The target is a HugZ family protein from Clostridium, possibly a single domain of it. Its site combines a helix at the start of the chain with strands and loops, mostly near the far end. The binder is a nanobody, and both chains are numbered sequentially, without an antibody numbering scheme. All structures and binding effects described here are computed, not measured.

Target sequence: MENLIKNNKTLIISSLDKENNAKISYSPFVYMNNKLYIYISKVAEHYNNILNNGNISVMIIEDEKDAKVTFARNRVSFTGKATRIEDDEEIFSEFSKKQGENIMNMLRKMDFNIFEIVIEKGRYVEGFGKAFDIRNENNELILEHVKLDKNHSN

Starting nanobody, the first lead: QVQLVESGGGLVQTGDSLRLSCAASGRTSSLSIMGWFRQAPGKERELVAAIIISINTLYYADFAKGRFTISRDNAKNMLYLRMSSLKPEDTAVYYCAAGGEGASLGNFENADYWGQGTQVTVSS

A model of the two together, with the target as the first chain:
């Protein structure tokens, strides 16, 4: 799980539009204090979707190019509550470390806002046979082995 | 290199609580994972709990869930295991363990660094 978060600069977002249709998008992100932060332009469709309904899912997945087996890519998904927050210099410092200082300085001059994602639950899958449920208990993420009688897990 | 020193073991009664401590010294900034294992006589060593350091994410074995709490003090380089509602089957030698770069939950049984162990005995 740590390597997925470290090696990926963006995450995939599932959100609902006003008609409750599922929409897929992506965003730069940082992981900080057991929360996720995304940086979204005000003119993007997912900005309004998430602002109107903050119940979202996100996924971080190993790049196909890096995968040992392309049909068993390491991945983590989270379900959580996204809320728009005011600008925060500590969060921007983490964005600059991850995304690059020049790119972040440019984006901060544009019409972007930070959304904080409080993680409610998740699932980490490694290859074909290792799966962990993730729960949040008082802002501590806890991994629990998934006990399966099956051939593979999600 | 990293050195790990456990303390806080002892003899307690069923239902008691006990806190184990592990002092880490040396090149601790390179650690990816820290945790506790235990080994009862005649049994294989088993993982009790772990912290994945960079993402501050916890793991608990099924027998530890709801009874044991792992925590870390980064400033003091201390790892703790608070054990409550202790049972005779918790009787074991408890080991602090740590893994360097590349260590993960999946390979933690082969950790790079091990403490000497501290005995916990729970009488009925």
């Amino acid at each position: 799980m740590e390597n997925l978060i470290k090696n990926n600069k963006t995450l995939i977002i599932s959100s609902l539009d006003k008609e409750n249709n599922a929409k897929i998008s992506y965003s730069p992100f940082v992981y900080m204090n057991n929360k996720l932060y995304i940086y979204i332009s005000k003119v993007a469709e997912h900005y309004n979707n998430i602002l109107n309904n903050g119940n979202i899912s996100v996924m971080i997945i190993e790049d196909e190019k890096d995968a040992k087996v392309t049909f068993a890519r390491n991945r983590v998904s989270f379900t959580g509550k996204a809320t728009r927050i005011e600008d925060d210099e500590e969060i921007f410092s983490e964005f600059s470390k991850k995304q690059g200082e020049n790119i972040m300085n440019m984006l901060r001059k544009m019409d972007f806002n930070i959304f904080e994602i409080v993680i409610e639950k998740g699932r980490y899958v490694e290859g074909f046979g290792k799966a962990f449920d993730i729960r949040n208990e008082n802002n501590e993420l806890i991994l629990e082995h998934v006990k399966l009688d099956k051939n593979h897990s999600n | 290199q990293v050195q790990l020193v456990e303390s806080g073991g002892g003899l307690v009664q069923t239902g008691d609580s006990l806190r184990l401590s592990c002092a880490a010294s040396g090149r601790t900034s390179s650690l990816s994972i820290m945790g506790w294992f235990r080994q009862a006589p005649g049994k294989e060593r088993e993982l009790v709990a772990a912290i994945i350091i960079s993402i501050n994410t916890l793991y608990y074995a099924d027998f530890a869930k709801g009874r044991f709490t792992i925590s870390r003090d980064n400033a003091k380089n201390m790892l703790y295991l608070r054990m409550s509602s202790l049972k005779p089957e918790d009787t074991a030698v408890y080991y602090c363990a740590a893994g360097g770069e590349g260590a993960s939950l999946g390979n933690f049984e082969n950790a790079d660094y091990w403490g000497q162990g501290t005995q916990v005995t729970v009488s009925s």

## Mutant 1: positions 55 and 59

Leucine in place of Ile55 with tryptophan in place of Tyr59 is predicted to be severely damaging. In the current lead, these CDR2 residues lie against the target's Met1, Glu2 and Tyr31, and its Leu143, respectively. Reshaping or enlarging them may spoil the fit, but the mutant has no reliable pose to inspect.

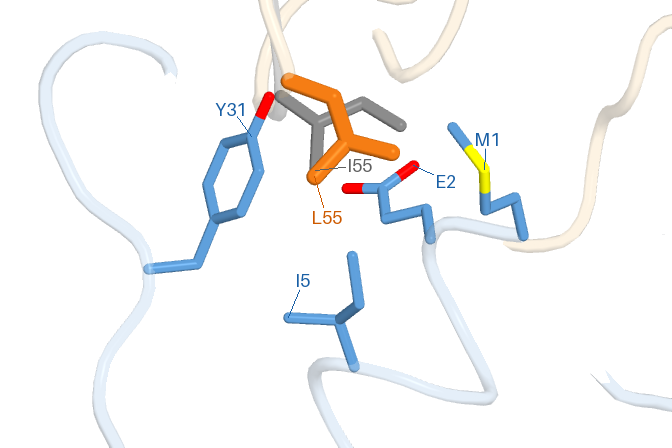
Leucine in place of Ile55 near target Met1, Glu2, Ile5 and Tyr31, with the old side chain gray, the new orange and the target's residues blue. In every panel, a dashed line is a polar contact in that particular model; the text goes by what most predictions agree on, which may be fewer bonds.

## Mutant 2: positions 54, 59 and 105

With lysine in place of Ser54, histidine in place of Tyr59 and glutamate in place of Leu105, predicted binding is reduced. The pose becomes uncertain. Leu105, in CDR3, rested on target Phe132, a greasy partner that plausibly suits a charged side chain poorly.

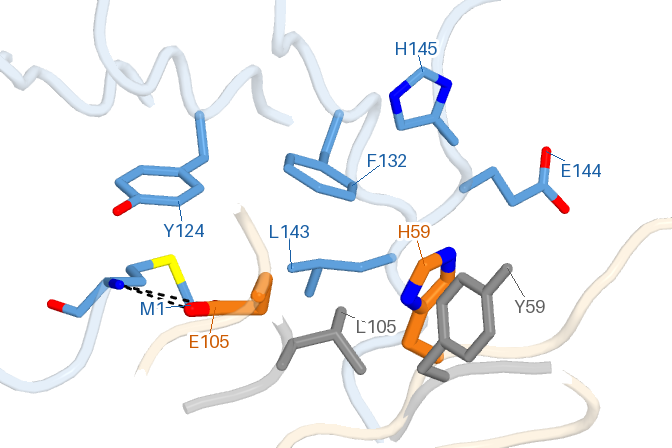
Glutamate in place of Leu105 and histidine in place of Tyr59, near target Phe132 and Leu143.

## Mutant 3: positions 59, 105 and 106

Phenylalanine in place of Tyr59, alanine in place of Leu105 and histidine in place of Gly106 make the nanobody less likely to bind, by the model. Alanine may be too short to cover target Phe132, though without a dependable pose no mutation can be singled out.

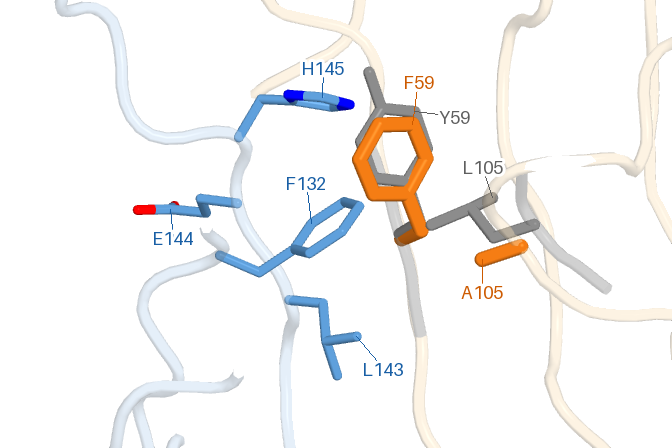
Phenylalanine in place of Tyr59 and alanine in place of Leu105, near target Phe132 and Leu143.

## Mutant 4: positions 54 and 59

Threonine in place of Ser54 plus asparagine in place of Tyr59 sharply reduces predicted binding. The model cannot place this mutant with confidence. Ser54 only grazed target Glu2, so losing the aromatic ring against target Leu143 seems the likelier cause.

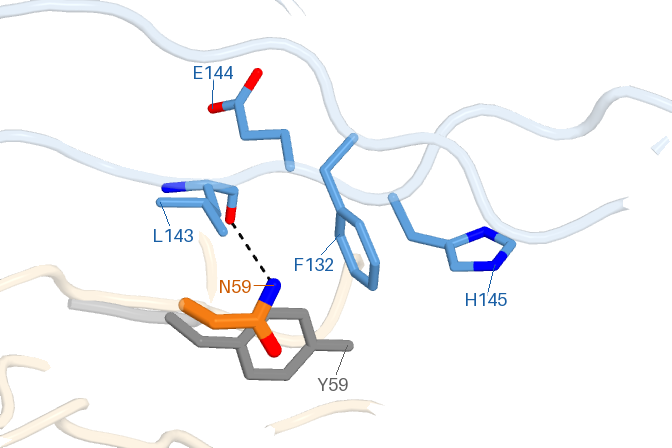
Asparagine in place of Tyr59, near target Phe132, Leu143 and His145.

## Mutant 5: positions 56 and 106

Tyrosine in place of Asn56 with threonine in place of Gly106 is predicted to be advantageous, and this becomes the current lead. Like asparagine, Tyr56 only brushes the target. Where glycine hardly reached target Lys130, Thr106 lies against Glu126, Lys130 and Phe132 and hydrogen-bonds to Glu126. Its hydroxyl and methyl groups suit this mixed surface and may explain the gain, although it is not tested alone.

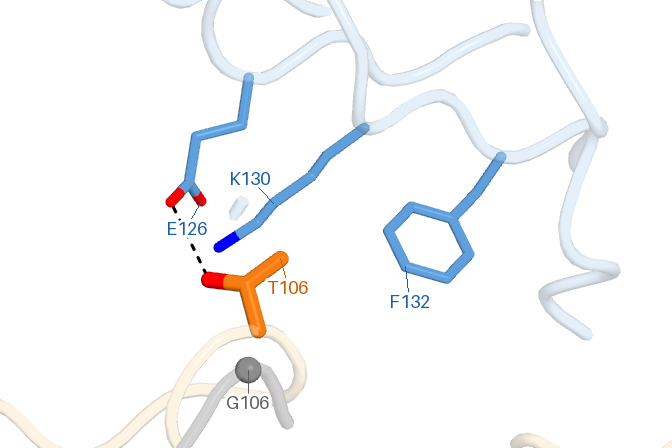
Threonine in place of Gly106, beside target Glu126, Lys130 and Phe132.

## Mutant 6: positions 54, 55 and 58

Predicted binding falls steeply with asparagine in place of Ser54, leucine in place of Ile55 and isoleucine in place of Leu58. No trustworthy pose emerges. In the current lead, Ser54 hydrogen-bonds to target Glu2, while Leu58 pairs its backbone with target Leu141 and Leu143, as neighboring strands do. Even swaps between isomers might disturb such close fitting.

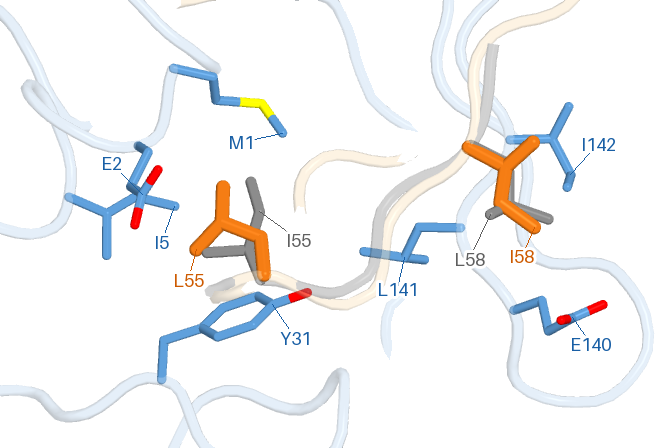
Leucine in place of Ile55 and isoleucine in place of Leu58, near target Tyr31 and Ile142.

## Mutant 7: position 57

Valine in place of Thr57 improves predicted binding and is carried forward. Both side chains touch target Met1, Leu141 and Leu143. Valine keeps threonine's shape but trades its hydroxyl for a methyl, probably sparing the cost of burying a polar group among hydrophobic neighbors.

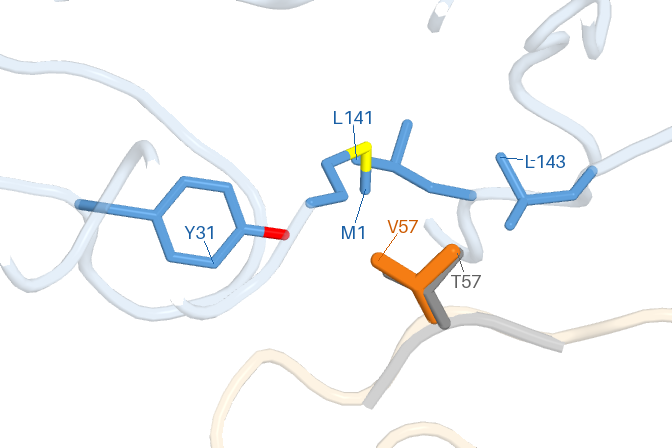
Valine in place of Thr57, among target Met1, Tyr31, Leu141 and Leu143.

## Mutant 8: position 55

Glutamine in place of Ile55 is predicted to be highly damaging. It keeps the contacts with target Glu2, Ile5 and Tyr31, including the backbone hydrogen bond to Tyr31, while binder Leu58 loses touch with target Glu140. So small a change hardly explains the result, but a polar amide may sit badly in this largely nonpolar spot.

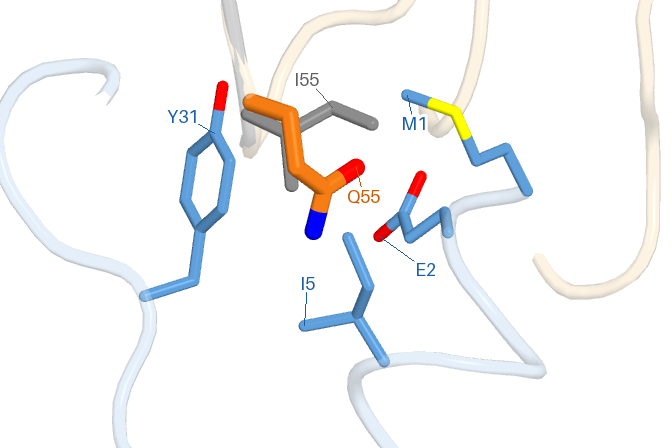
Glutamine in place of Ile55, beside target Glu2, Ile5 and Tyr31.

## Mutant 9: positions 52, 55 and 105

A mutant with asparagine in place of Ile52, threonine in place of Ile55 and isoleucine in place of Leu105 is far less likely to bind, by the model. Its placement is unresolved. Both original isoleucines lay against target Glu2 in the helix, and polar replacements may weaken that packing.

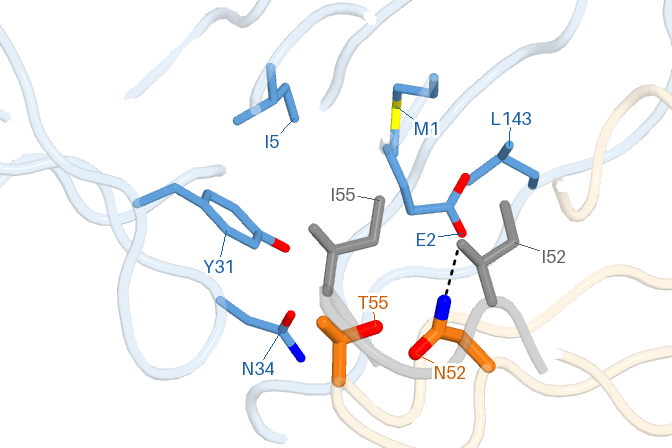
Threonine in place of Ile55 and asparagine in place of Ile52, near target Glu2, Ile5 and Tyr31.

## Mutant 10: positions 59 and 101

With glycine in place of Tyr59 and leucine in place of Glu101, predicted binding is greatly reduced. There is no convincing pose. Glu101 scarcely met target Lys6, whereas Tyr59 covered target Phe132 and Leu143. Glycine removes that cover and loosens the backbone, either of which could hurt.

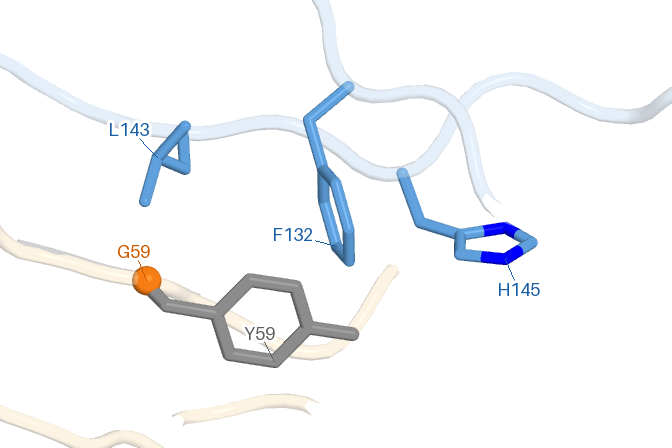
Glycine in place of Tyr59, near target Phe132, Leu143 and His145.

## Mutant 11: positions 52, 57 and 105

Leucine in place of Ile52, serine in place of Val57 and valine in place of Leu105 are together predicted to be very damaging. The model settles on no firm arrangement. Serine returns a hydroxyl to the position facing target Met1, Leu141 and Leu143, making it a reasonable suspect.

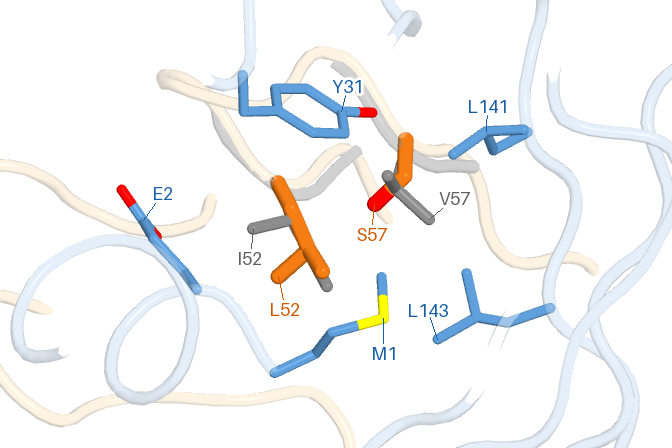
Serine in place of Val57 and leucine in place of Ile52, near target Glu2, Leu141 and Leu143.

## Mutant 12: positions 54, 56 and 105

Predicted binding is improved by arginine in place of Ser54, histidine in place of Tyr56 and valine in place of Leu105, giving a new current lead. Arg54 turns serine's hydrogen bond with target Glu2 into a salt bridge, despite the like charge of target Lys6 nearby. His56 makes a backbone hydrogen bond to target Asn34 and a hydrogen bond to Glu140, both of which tyrosine merely skimmed. Val105 keeps target Phe132 but gives up Leu143. The new polar contacts may outweigh that loss.

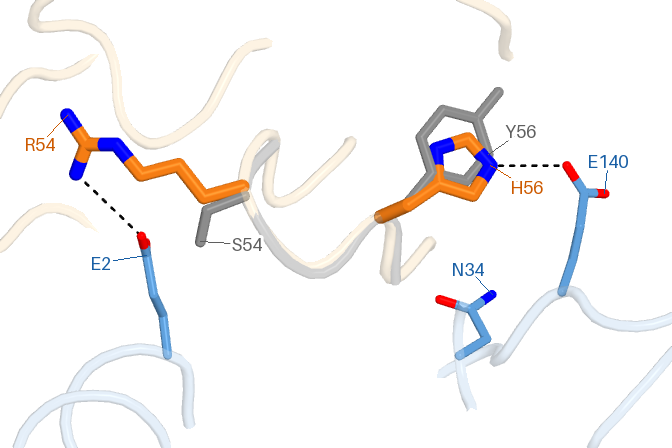
Histidine in place of Tyr56 and arginine in place of Ser54, with target Glu2, Asn34 and Glu140.

## Mutant 13: positions 32 and 58

Arginine in place of Ser32 with valine in place of Leu58 lowers predicted binding. In CDR1, Arg32 gains a salt bridge to target Glu2 and a hydrogen bond to Asn3, and Val58 preserves leucine's contacts. However, binder Asp62 and Glu101 lose their salt bridges to target Lys147 and Lys6, suggesting that local gains are paid for elsewhere.

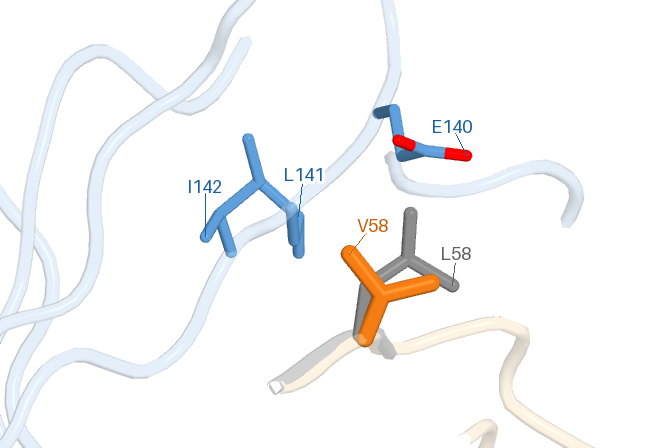
Valine in place of Leu58, beside target Glu140, Leu141 and Ile142.

## Mutant 14: positions 54 and 58

Lysine in place of Arg54 and histidine in place of Leu58 are jointly predicted to be damaging. Lysine keeps the charge but not the salt bridge to target Glu2. His58 retains the backbone pairing without leucine's hydrophobic contact with target Ile142, and binder His56 loses its hydrogen bond to target Glu140. Any of these could contribute.

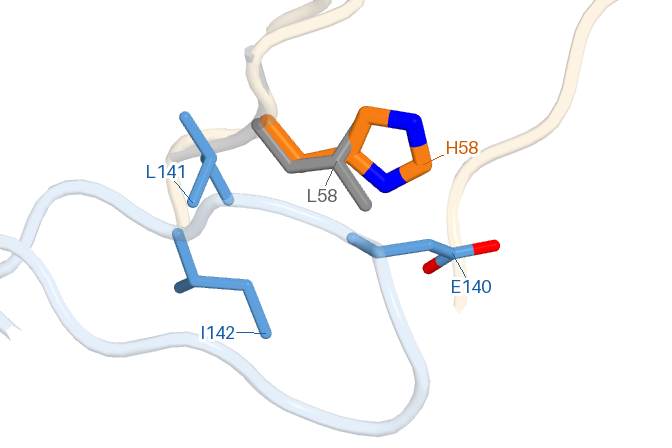
Histidine in place of Leu58, beside target Glu140, Leu141 and Ile142.

## Mutant 15: positions 55 and 57

Valine in place of Ile55 with phenylalanine in place of Val57 leaves the nanobody much less likely to bind, by the model. The shorter Val55 misses target Met1, and the salt bridge from binder Asp62 to target Lys147 disappears. Phe57 reaches further, to target Tyr31, Phe78 and Ile134, but may crowd the site in doing so.

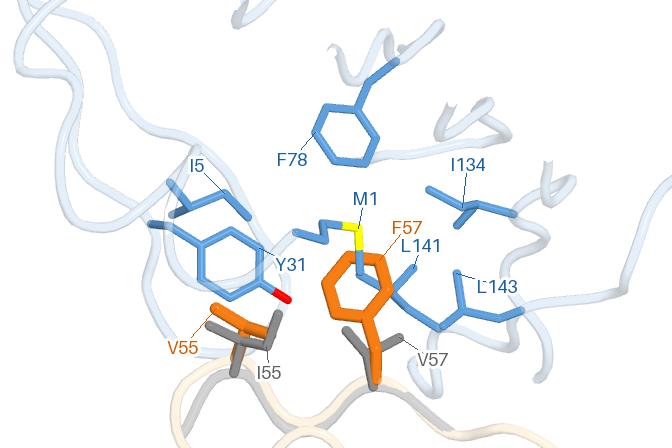
Phenylalanine in place of Val57 and valine in place of Ile55, among target Met1, Tyr31, Phe78 and Ile134.

## Mutant 16: positions 56, 57 and 102

Glycine in place of His56, threonine in place of Val57 and threonine in place of Gly102 bring a large drop in predicted binding. Gly56 forfeits the hydrogen bonds to target Asn34 and Glu140, and Thr57 undoes the advantageous mutation of mutant 7. Both probably matter more than Thr102, which makes no lasting target contact.

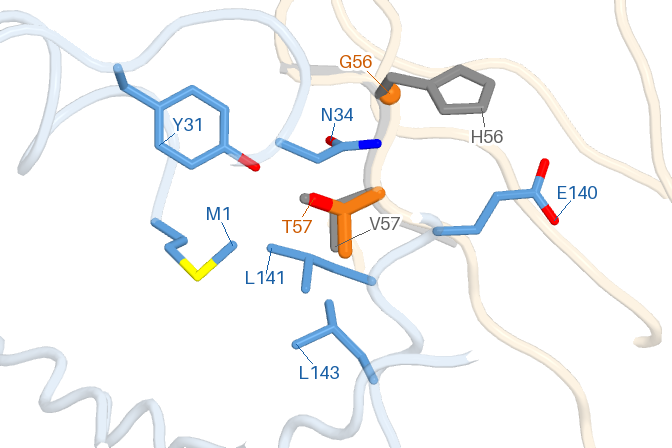
Threonine in place of Val57 and glycine in place of His56, near target Asn34, Glu140, Leu141 and Leu143.

## The resulting design

Mutant 12 is the best overall, with a confidently modelled interface and far better predicted binding than the start. It carries Arg54, His56, Val57, Val105 and Thr106.

Final nanobody: QVQLVESGGGLVQTGDSLRLSCAASGRTSSLSIMGWFRQAPGKERELVAAIIIRIHVLYYADFAKGRFTISRDNAKNMLYLRMSSLKPEDTAVYYCAAGGEGASVTNFENADYWGQGTQVTVSS

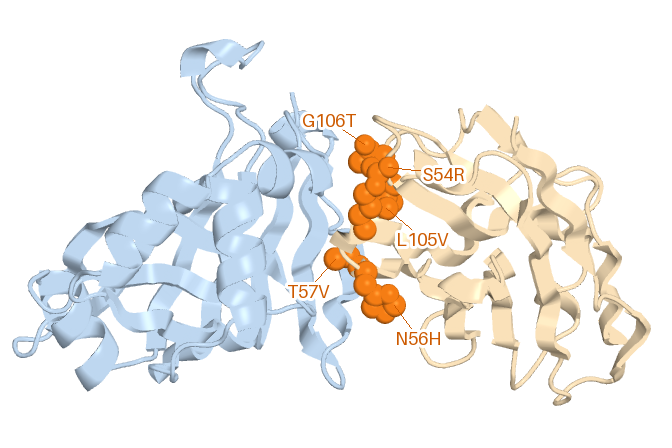
The final complex, with the target pale blue, the binder pale orange and side chains that differ from the start as orange spheres.

## What this target wants

The predictions favor a CDR2 that pairs with the target's strand through Leu58 and presents well-fitted hydrophobic side chains: Ile55 against target Ile5 and Tyr31, Val57 against Met1, Leu141 and Leu143, and Tyr59 over Phe132 and Leu143. In CDR3, they favor valine or leucine at 105 on target Phe132.

Around this core, the favored polar partners are Arg54 for target Glu2, His56 for Asn34 and Glu140, and Thr106 for Glu126, though each arrived alongside other mutations. Binder Asp62 and Glu101 add salt bridges to target lysines.

The clearest things to avoid, by the model, are polar side chains at 55 and 57. Every mutant altering Ile52, Ile55, Leu58 or Tyr59 also fares worse, although of these only Ile55 is changed alone. Added bulk or a new salt bridge deserves caution when established contacts are lost with it.